The starting design was a nanobody set against an MmcQ/YjbR family DNA-binding protein from Oxalobacteraceae, and it met this target with framework residues as well as its CDR loops.

Target sequence: MKIQQAKALCRSLPGATEDVKWESTLVFSVGGKMFAATDNGHHARRLSLKVDDDLFLGLTGRDGIIPAPYLARAKWIRIEDIQTVSDAELIDLIKRAHQLILHKLSKKLQREILGDAQA

Starting nanobody: DVQLVESGGGLVQAGGSLRLSCAASGFTISDYSMYWGRQAPGKGREWVSGITWYDGITAYASSVKGRFTISRDNAKNTLYLQMNNLKPEDTALYYCAKNGGSKGDYRVYWGQGTQVTVSS

The predicted pose of the binder on its target:
């Protein structure tokens, strides 16, 4: 998967917003809390993501995946080149990152973002 | 007022196709990131496919990639989901949704949905 497809996935997740922080980092958030970050540019290759606590050690043990700088205690990983990860795995990691952060929000805010698709 | 009205659902046999439509009013669809979601009985909501406002780049859940195609017709202010090679696990209420337009606006608007039922 190329970076532009990964960014499109992040942008289209429920309640996702984006902002450029620290001059050059494109950050994706839900409810004001970050779930993913990458370099701001069309040729970016790396992606940082929130992951499950119990997957952190296994993921960071793989070549090309490290604890994210400044975010390792929060159990974030950095994939140095997203094209080394299968599309299916990357899609699932991004969706899970969003879900993990969404579930930390207040129940009121979760309802405002998720809503009820059927009444 | 923002309104999203889905249509095109129904009963279809496995292997069949359906095209869902989402008619939008109260905003211009190309100005926002939009997505299709689904909710199967007794399960949580699942994001299915999205399209970005900026350059119209599409994204798909791994379970539907290669079978579903999201598109939009800006002249009709309508979002589409072409669903091919349908499977019983695709049975769900399908809804379209509009994300907010700014970093501080995370409110999601969605329609009531259209039912898709895939029989084996």
């Amino acid at each position: 998967m190329k970076i532009q497809q990964a960014k499109a996935l992040c942008r289209s997740l429920p309640g996702a917003t984006e902002d450029v922080k620290w001059e050059s980092t494109l950050v994706f958030s839900v409810g004001g809390k970050m779930f993913a970050a990458t370099d701001n540019g069309h040729h970016a290759r790396r992606l940082s993501l929130k992951v499950d606590d119990d997957l952190f050690l296994g993921l960071t043990g793989r070549d090309g995946i490290i604890p994210a700088p400044y975010l390792a205690r929060a159990k974030w990983i950095r994939i140095e080149d997203i094209q080394t990860v299968s599309d299916a795995e990357l899609i699932d990691l991004i969706k899970r990152a969003h879900q993990l952060i969404l579930h930390k929000l207040s129940k009121k805010l979760q309802r405002e973002i998720l809503g009820d698709a059927q009444a | 007022d923002v309104q999203l009205v889905e249509s095109g659902g129904g009963l279809v046999q496995a292997g069949g196709s359906l095209r869902l439509s989402c008619a939008a009013s109260g905003f211009t669809i190309s100005d926002y990131s939009m997505y299709w979601g689904r909710q199967a009985p007794g399960k949580g909501r699942e994001w299915v496919s999205g399209i970005t406002w900026y350059d119209g780049i599409t994204a798909y859940a791994s379970s539907v990639k290669g079978r579903f195609t999201i598109s939009r017709d800006n002249a009709k202010n309508t979002l589409y989901l072409q669903m091919n090679n349908l499977k019983p696990e695709d049975t769900a209420l399908y809804y379209c949704a509009k994300n907010g337009g700014s970093k501080g606006d995370y409110r999601v608007y969605w329609g009531q949905g259209t039912q898709v039922t895939v029989s084996s």

With each chain numbered sequentially, binder Thr52, Ile57 and Ala59 of CDR2 lay along the target's first helix, around Ala8. Framework Trp47 covered target Leu9, Ser12 and Leu13. Where that helix gave way to a loop, binder Tyr35 rested on target Pro14, and binder Asn99 hydrogen-bonded to the backbone. Binder Tyr106, Val108 and Trp110 gathered around target Ile113, while framework Lys65 formed a salt bridge with target Asp87.

All structures and binding effects described here were computed, and none was measured in an experiment. Each trial applied one or more replacements to the template, the best binder so far.

Trial 1 made Thr52Val in CDR2, where threonine lay against target Ala8 and Arg11. The variant ranked far worse and had no reliable placement on the target. Valine has nearly the same shape but lacks the hydroxyl, and the contacts did not explain so large an effect.

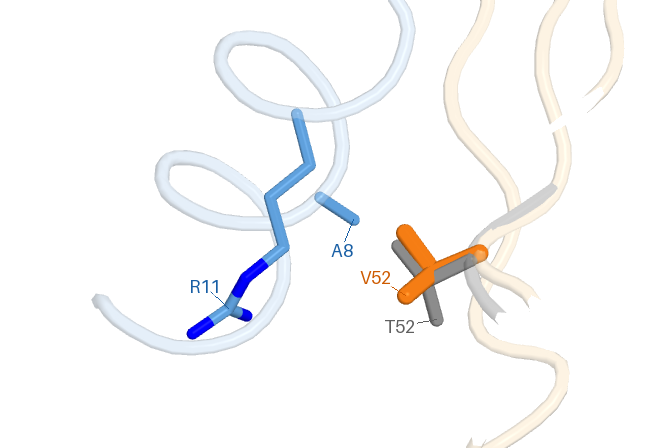
Thr52Val beside target Ala8 and Arg11, with the old side chain gray, the new one orange and target residues blue. Each close-up shows one of several predicted models, with close polar atoms joined by dashes; the text follows the consensus of the predictions, so the two can differ.

Trial 2 combined Lys103Pro + Tyr106Trp + Val108Leu in CDR3. Lys103 had no lasting partner, Tyr106 touched target Gly15, Gly31, Leu109 and Ile113, and Val108 touched target Pro14 and Ile113. Computed binding went down sharply, and the pose became uncertain. Stiffening the loop while enlarging its contact residues may have spoiled the fit.

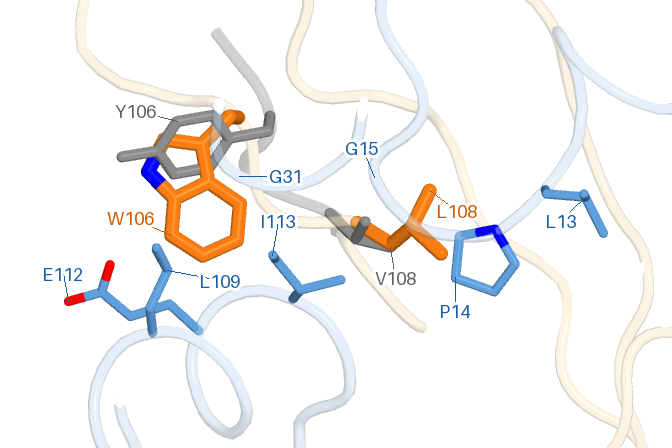
Tyr106Trp and Val108Leu overlaid on the template's pose, with target Leu13, Pro14, Gly15, Gly31, Leu109, Glu112 and Ile113.

Trial 3 tested Val108Ile alone, at the valine lying against target Pro14 and Ile113. It ranked much worse, with no dependable pose. Isoleucine adds only one carbon, which suggested little spare room there.

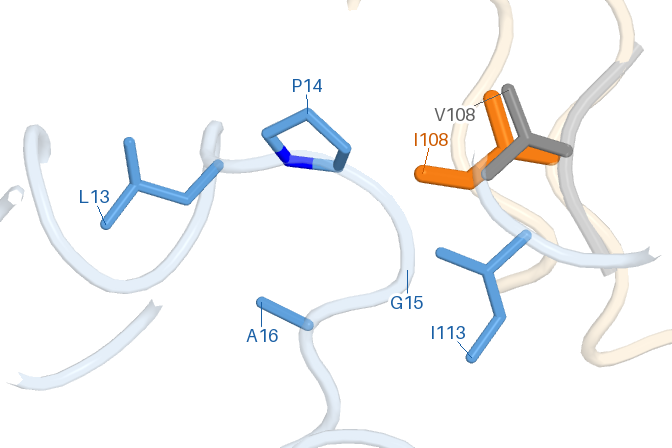
Val108Ile overlaid on the template's pose, with target Leu13 to Ala16 and Ile113.

Trial 4 introduced Ile57Asp + Asn99Asp + Tyr106Trp. Ile57 touched target Gln4 and Ala8, Asn99 hydrogen-bonded to the backbone of target Arg11, Leu13 and Gly15, and Tyr106 reached target Leu109 and Ile113, among others. The set was expected to hurt greatly, and no clear complex emerged. Aspartate cannot donate hydrogen bonds as asparagine does, and its charge is costly to bury, but no single replacement could be blamed.

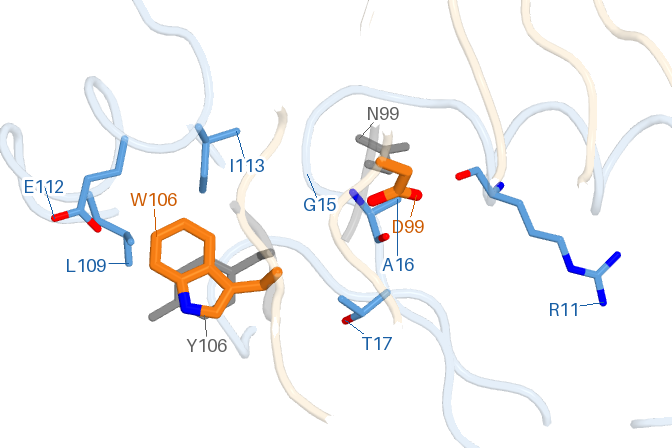
Tyr106Trp and Asn99Asp overlaid on the template's pose, with target Arg11, Gly15 to Thr17, Leu109, Glu112 and Ile113.

Trial 5 paired Thr52Val + Lys103Pro, changing the threonine on target Ala8 and Arg11 and a lysine without a regular contact. The pair ranked far worse and could not be placed reliably. Proline at 103 thus failed to offset the loss seen with valine alone.

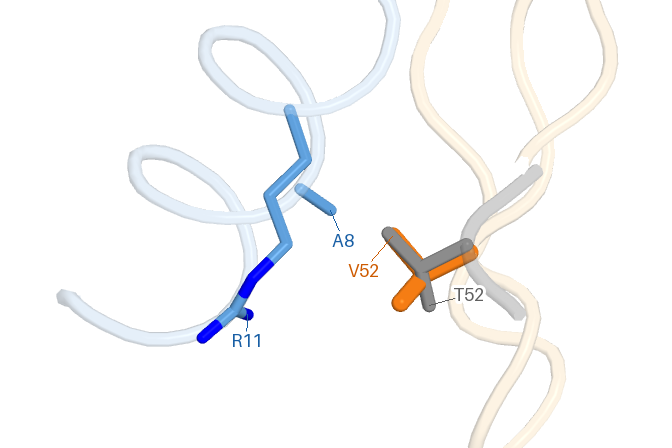
Thr52Val overlaid on the template's pose, with target Ala8 and Arg11.

In trial 6, Thr52Ile + Val108Leu altered the residues facing target Ala8 and Arg11 and target Pro14 and Ile113, respectively. Computed binding fell steeply, leaving the new contacts in doubt. Both side chains grew, perhaps holding closely fitted surfaces apart.

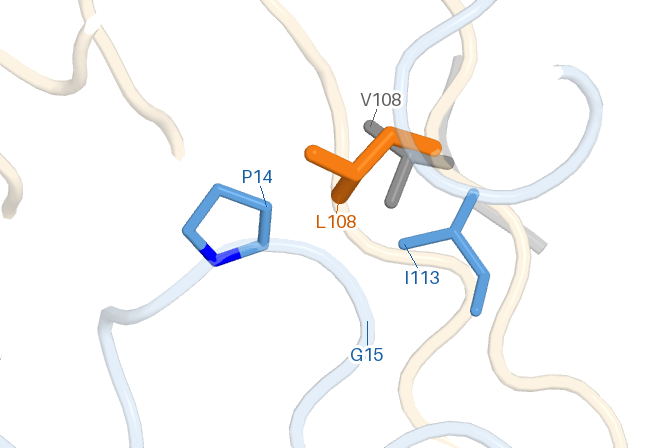
Val108Leu with target Pro14, Gly15 and Ile113.

Trial 7 made Lys103Ile, at the CDR3 lysine that had no consistent hold on the target. It ranked much worse and lacked a trustworthy pose. No lost contact explained this, although a branched, nonpolar residue might have changed the loop's preferred shape.

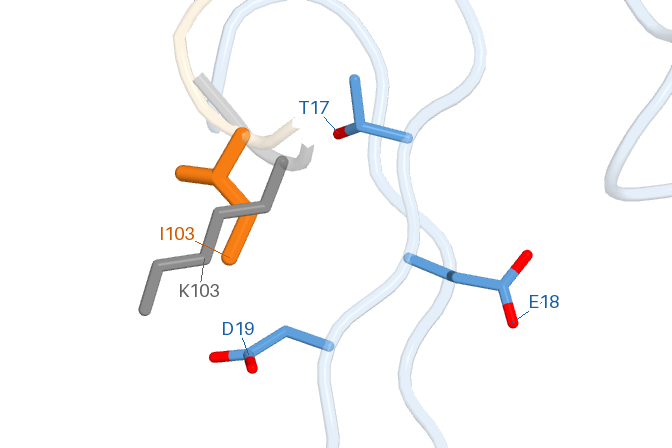
Lys103Ile with target Thr17, Glu18 and Asp19.

Trial 8 turned to CDR1 with Tyr35His, where tyrosine rested on target Pro14. The replacement was expected to hurt badly, and the binder's position was unresolved. A smaller, more polar ring may have been a poorer partner for proline's hydrocarbon surface.

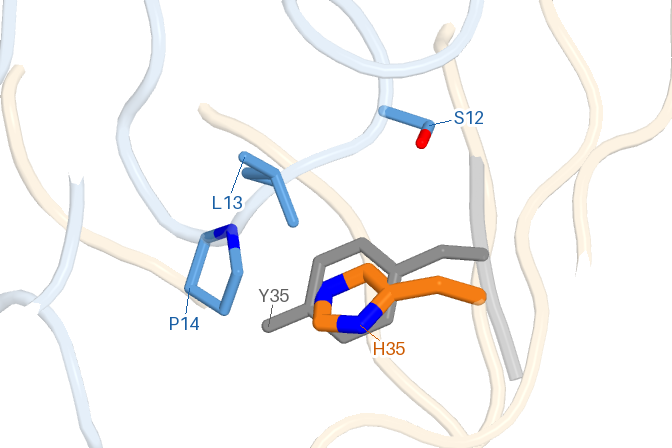
Tyr35His with target Ser12, Leu13 and Pro14.

Trial 9 tried Ser102Gln, at a CDR3 serine with no persistent target contact. Computed binding was about unchanged, and the template was kept. Glutamine found no partner either, consistent with a position facing solvent.

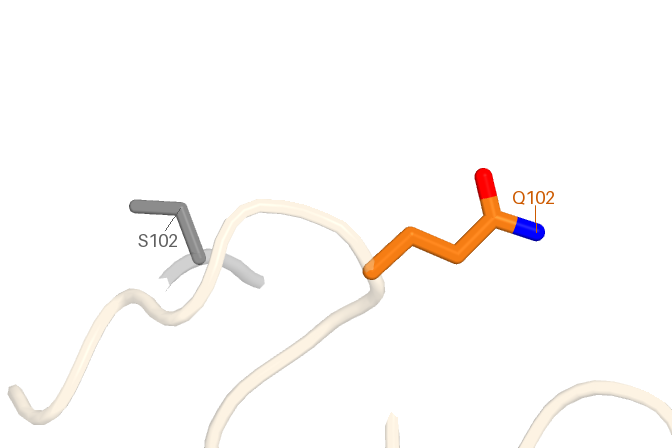
Ser102Gln with the old binder overlaid on the new pose, and no target residue near enough to draw.

Trial 10 combined Tyr35Leu + Gly50Gln + Lys103Asn. Tyr35 touched target Pro14, Gly50 in CDR2 grazed target Ser12, and Lys103 had no fixed partner. The variant ranked far worse, without a credible pose. Glutamine may not have fitted where glycine approached the helix, though the other changes could also have mattered.

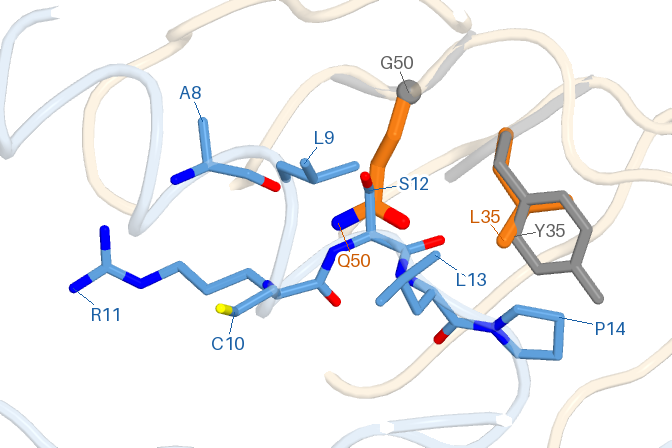
Tyr35Leu and Gly50Gln overlaid on the template's pose, with target Ala8 to Pro14.

Trial 11 made Gly50Ile + Val108Tyr, at the glycine near target Ser12 and the valine on target Pro14 and Ile113. Computed binding dropped a long way, and no arrangement was convincing. Added bulk at either site could have crowded the target.

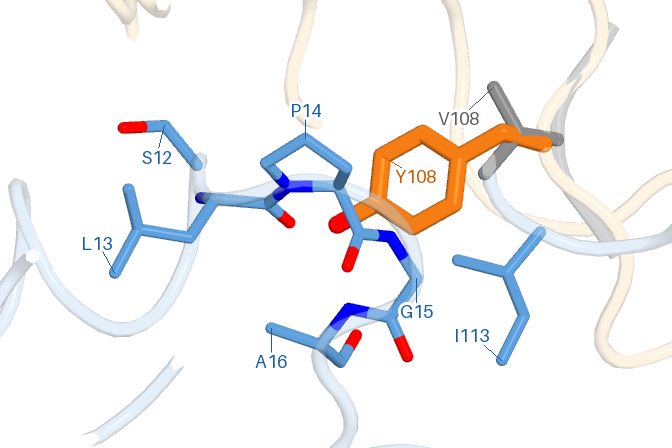
Val108Tyr overlaid on the template's pose, with target Ser12 to Ala16 and Ile113.

Trial 12 paired Thr52Val + Gly100Pro. Thr52 lay on target Ala8 and Arg11, while Gly100 in CDR3 made no sustained contact. The pair ranked far better and became the template.

Val52 kept threonine's partners. Pro100 lay against target Gly15 and Thr17, and its backbone hydrogen-bonded to target Arg11. Binder Trp47 and Asn99 gained packing on target Pro14 and Gly15, respectively, while binder Ser62, Tyr106 and Val108 lost theirs on target Ala88, Ile113 and Pro14. Since Thr52Val alone had ranked far worse, proline made the difference, perhaps by holding CDR3 in a shape suited to the target loop. Whether valine helped alongside it remained unknown.

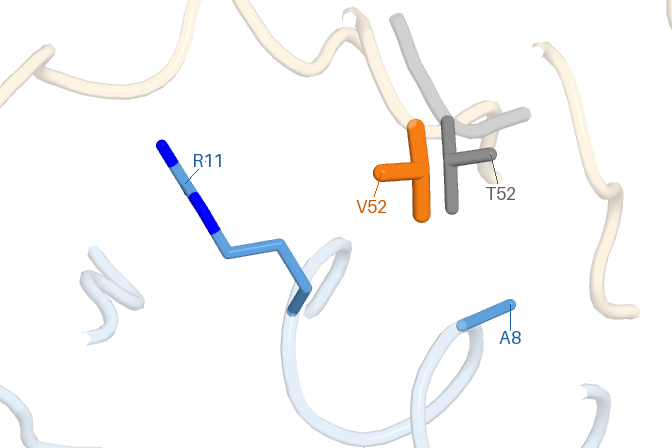
Thr52Val with target Ala8 and Arg11.

Trial 13 applied Tyr54Lys + Asn99Phe to this template. Tyr54 in CDR2 touched and hydrogen-bonded to target Glu18, and Asn99 still engaged the backbone of target Arg11, Leu13 and Gly15. The result ranked much worse, with no secure pose. Lysine could in principle pair with glutamate, but phenylalanine's ring cannot replace an amide's hydrogen bonds, a plausible source of the loss.

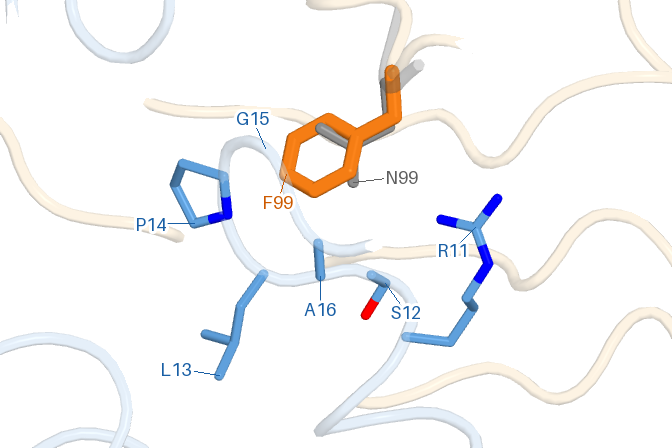
Asn99Phe overlaid on the template's pose, with target Arg11 to Ala16.

Trial 14 made Tyr54Arg + Asn99Met + Pro100Trp, changing the same partners of target Glu18 and the target backbone, plus the proline on target Gly15 and Thr17. Computed binding went far down, and the interface was ill defined. Losing the amide, the proline's rigidity or both may have been responsible.

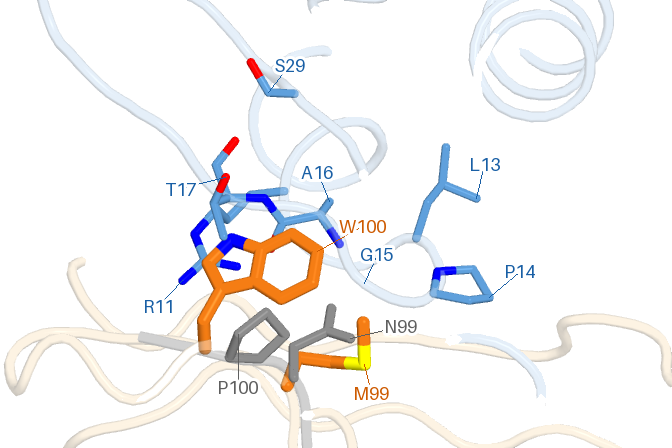
Pro100Trp and Asn99Met overlaid on the template's pose, with target Arg11, Leu13 to Thr17 and Ser29.

Trial 15 introduced Tyr54Pro + Ile57Leu + Asn99Gly. Tyr54 met target Glu18, Ile57 met target Gln4 and Ala8, and Asn99 held the backbone at the target helix's end. The combination was expected to hurt severely and gave no reliable complex. Every variant lacking Asn99 had ranked far worse, suggesting that its amide mattered, although it was never replaced alone.

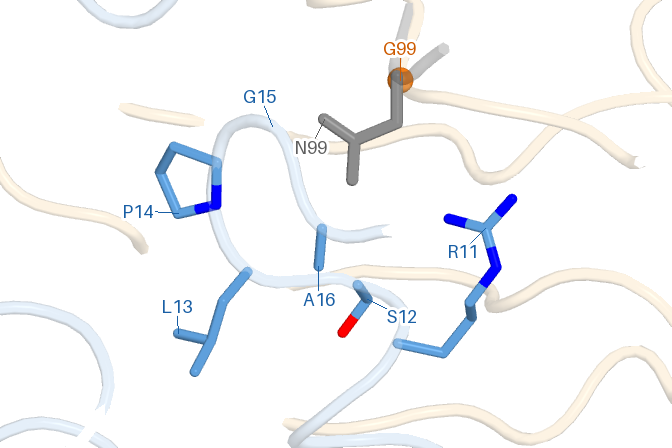
Asn99Gly overlaid on the template's pose, with target Arg11 to Ala16.

Trial 16 tested Val108Phe. In this template the valine touched target Ile113 and shared a backbone-to-backbone hydrogen bond with target Glu112. The variant ranked far worse, its pose uncertain. A large ring may have forced the backbones apart, in keeping with the poor ranking of every variant that enlarged this residue.

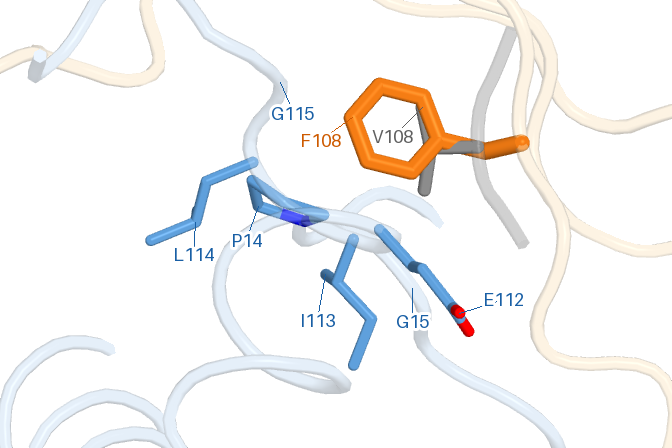
Val108Phe with target Pro14, Gly15 and Glu112 to Gly115.

Trial 17 combined Ala59Gln + Ser102Thr + Lys103Arg. Ala59 sat against target Ala8 and Leu9, whereas neither CDR3 residue had a stable contact. Computed binding decreased greatly, and no placement was dependable. Glutamine may have been too long for the space against the helix, but its effect was not isolated.

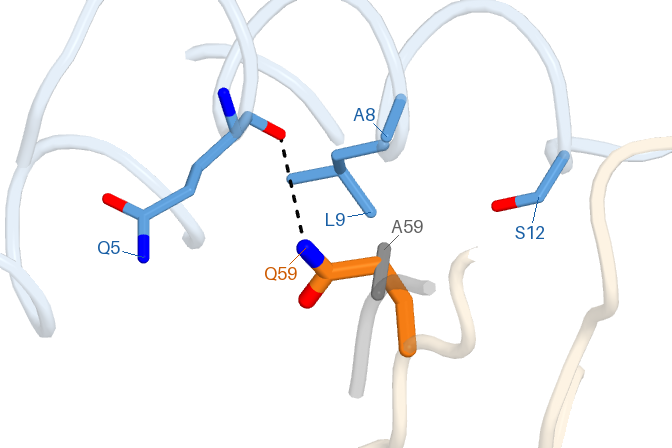
Ala59Gln with target Gln5, Ala8, Leu9 and Ser12.

Trial 18 made Trp53His in CDR2, where tryptophan only brushed target Arg11. It ranked better and was carried forward. Histidine touched that arginine just as lightly, so the contacts did not explain the gain. A smaller, more polar ring may simply have suited the rim of the interface.

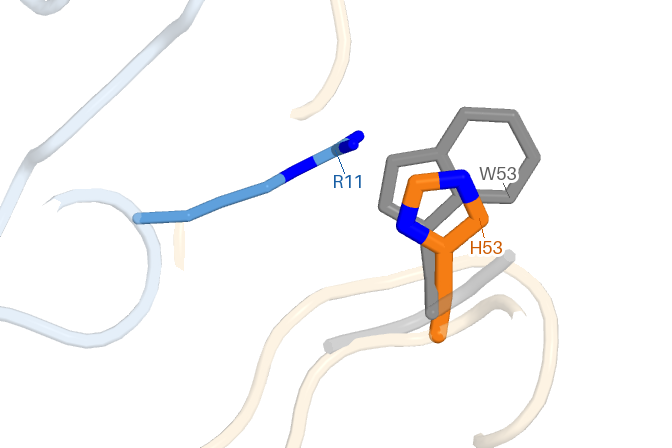
Trp53His with target Arg11.

Trial 19 introduced Ser33Ala + Tyr35Ile + Tyr54Asn. Ser33 in CDR1 hydrogen-bonded to the backbone of target Arg11, Tyr35 rested on target Pro14, and Tyr54 now only skimmed target Arg11 and Glu18. Computed binding went up, and the variant became the template.

Ala33 gave up the hydrogen bond and lightly touched target Arg11 and Ser12, Ile35 covered target Ser12 as well as Pro14, and Asn54 had no lasting partner. Binder Ser62 regained target Ala88 and hydrogen-bonded to target Asp92, while binder Trp47 traded packing on target Ser12 for Lys95. Binder Asn99 and Trp110 lost packing on target Gly15 and Gly115, respectively. Smaller side chains may have let the nanobody settle differently, but the credit belonged to the set.

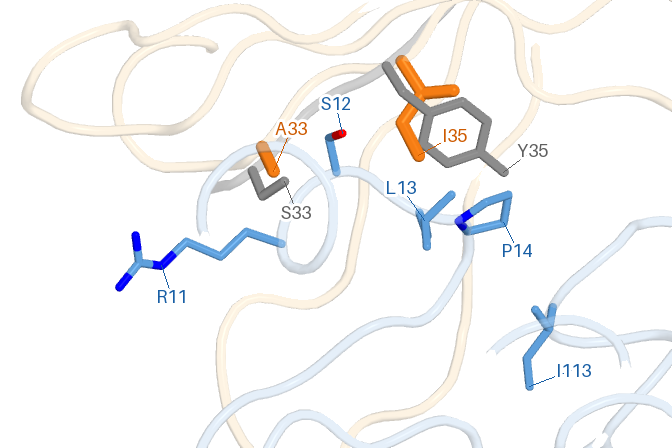
Tyr35Ile and Ser33Ala with target Arg11 to Pro14 and Ile113.

That design was the best overall. It carried Ser33Ala + Tyr35Ile + Thr52Val + Trp53His + Tyr54Asn + Gly100Pro, ranked far better than the start, and had a confidently predicted interface.

Final nanobody: DVQLVESGGGLVQAGGSLRLSCAASGFTISDYAMIWGRQAPGKGREWVSGIVHNDGITAYASSVKGRFTISRDNAKNTLYLQMNNLKPEDTALYYCAKNPGSKGDYRVYWGQGTQVTVSS

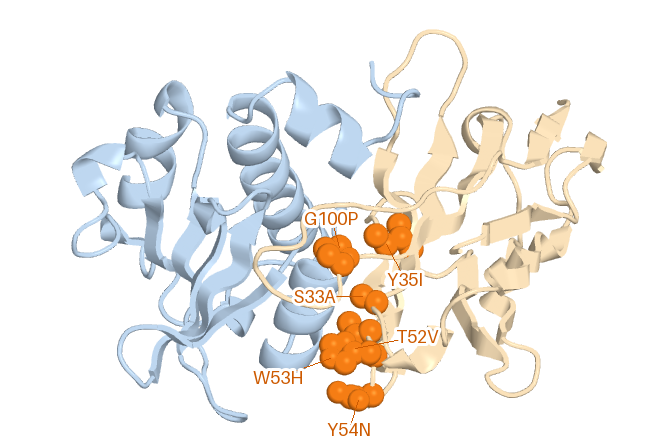
The whole final complex, with the target pale blue, the binder pale orange and side chains that differ from the start as orange spheres.

Taken together, the predictions favored a binder that fitted closely around the end of the target's first helix and its Pro14 loop. In CDR3 this meant an amide at 99 to hydrogen-bond with the target backbone, proline at 100, and a compact valine at 108 against target Pro14 and Ile113. Nonpolar Ile35, Val52, Ile57 and Ala59 lined the helix and loop, though Val52 was favored only in designs with Pro100. The binder's aromatic Trp47, Tyr106 and Trp110 covered nearby hydrophobic surface. Around them, binder Arg45 and Ser62 hydrogen-bonded to target Leu114 and Asp92, and binder Lys65 and Lys103 formed salt bridges with target Asp87 and Asp19. The framework contacts were never tested by replacement.

The predictions argued against enlarging binder Val108, placing histidine at 35 or placing isoleucine at 103. Less directly, because the evidence came from combinations, they also disfavored losing Asn99 or Pro100 and adding bulk at 50, 59 or 106. They favored keeping those close fits intact, with smaller polar residues accepted at rim positions 53 and 54.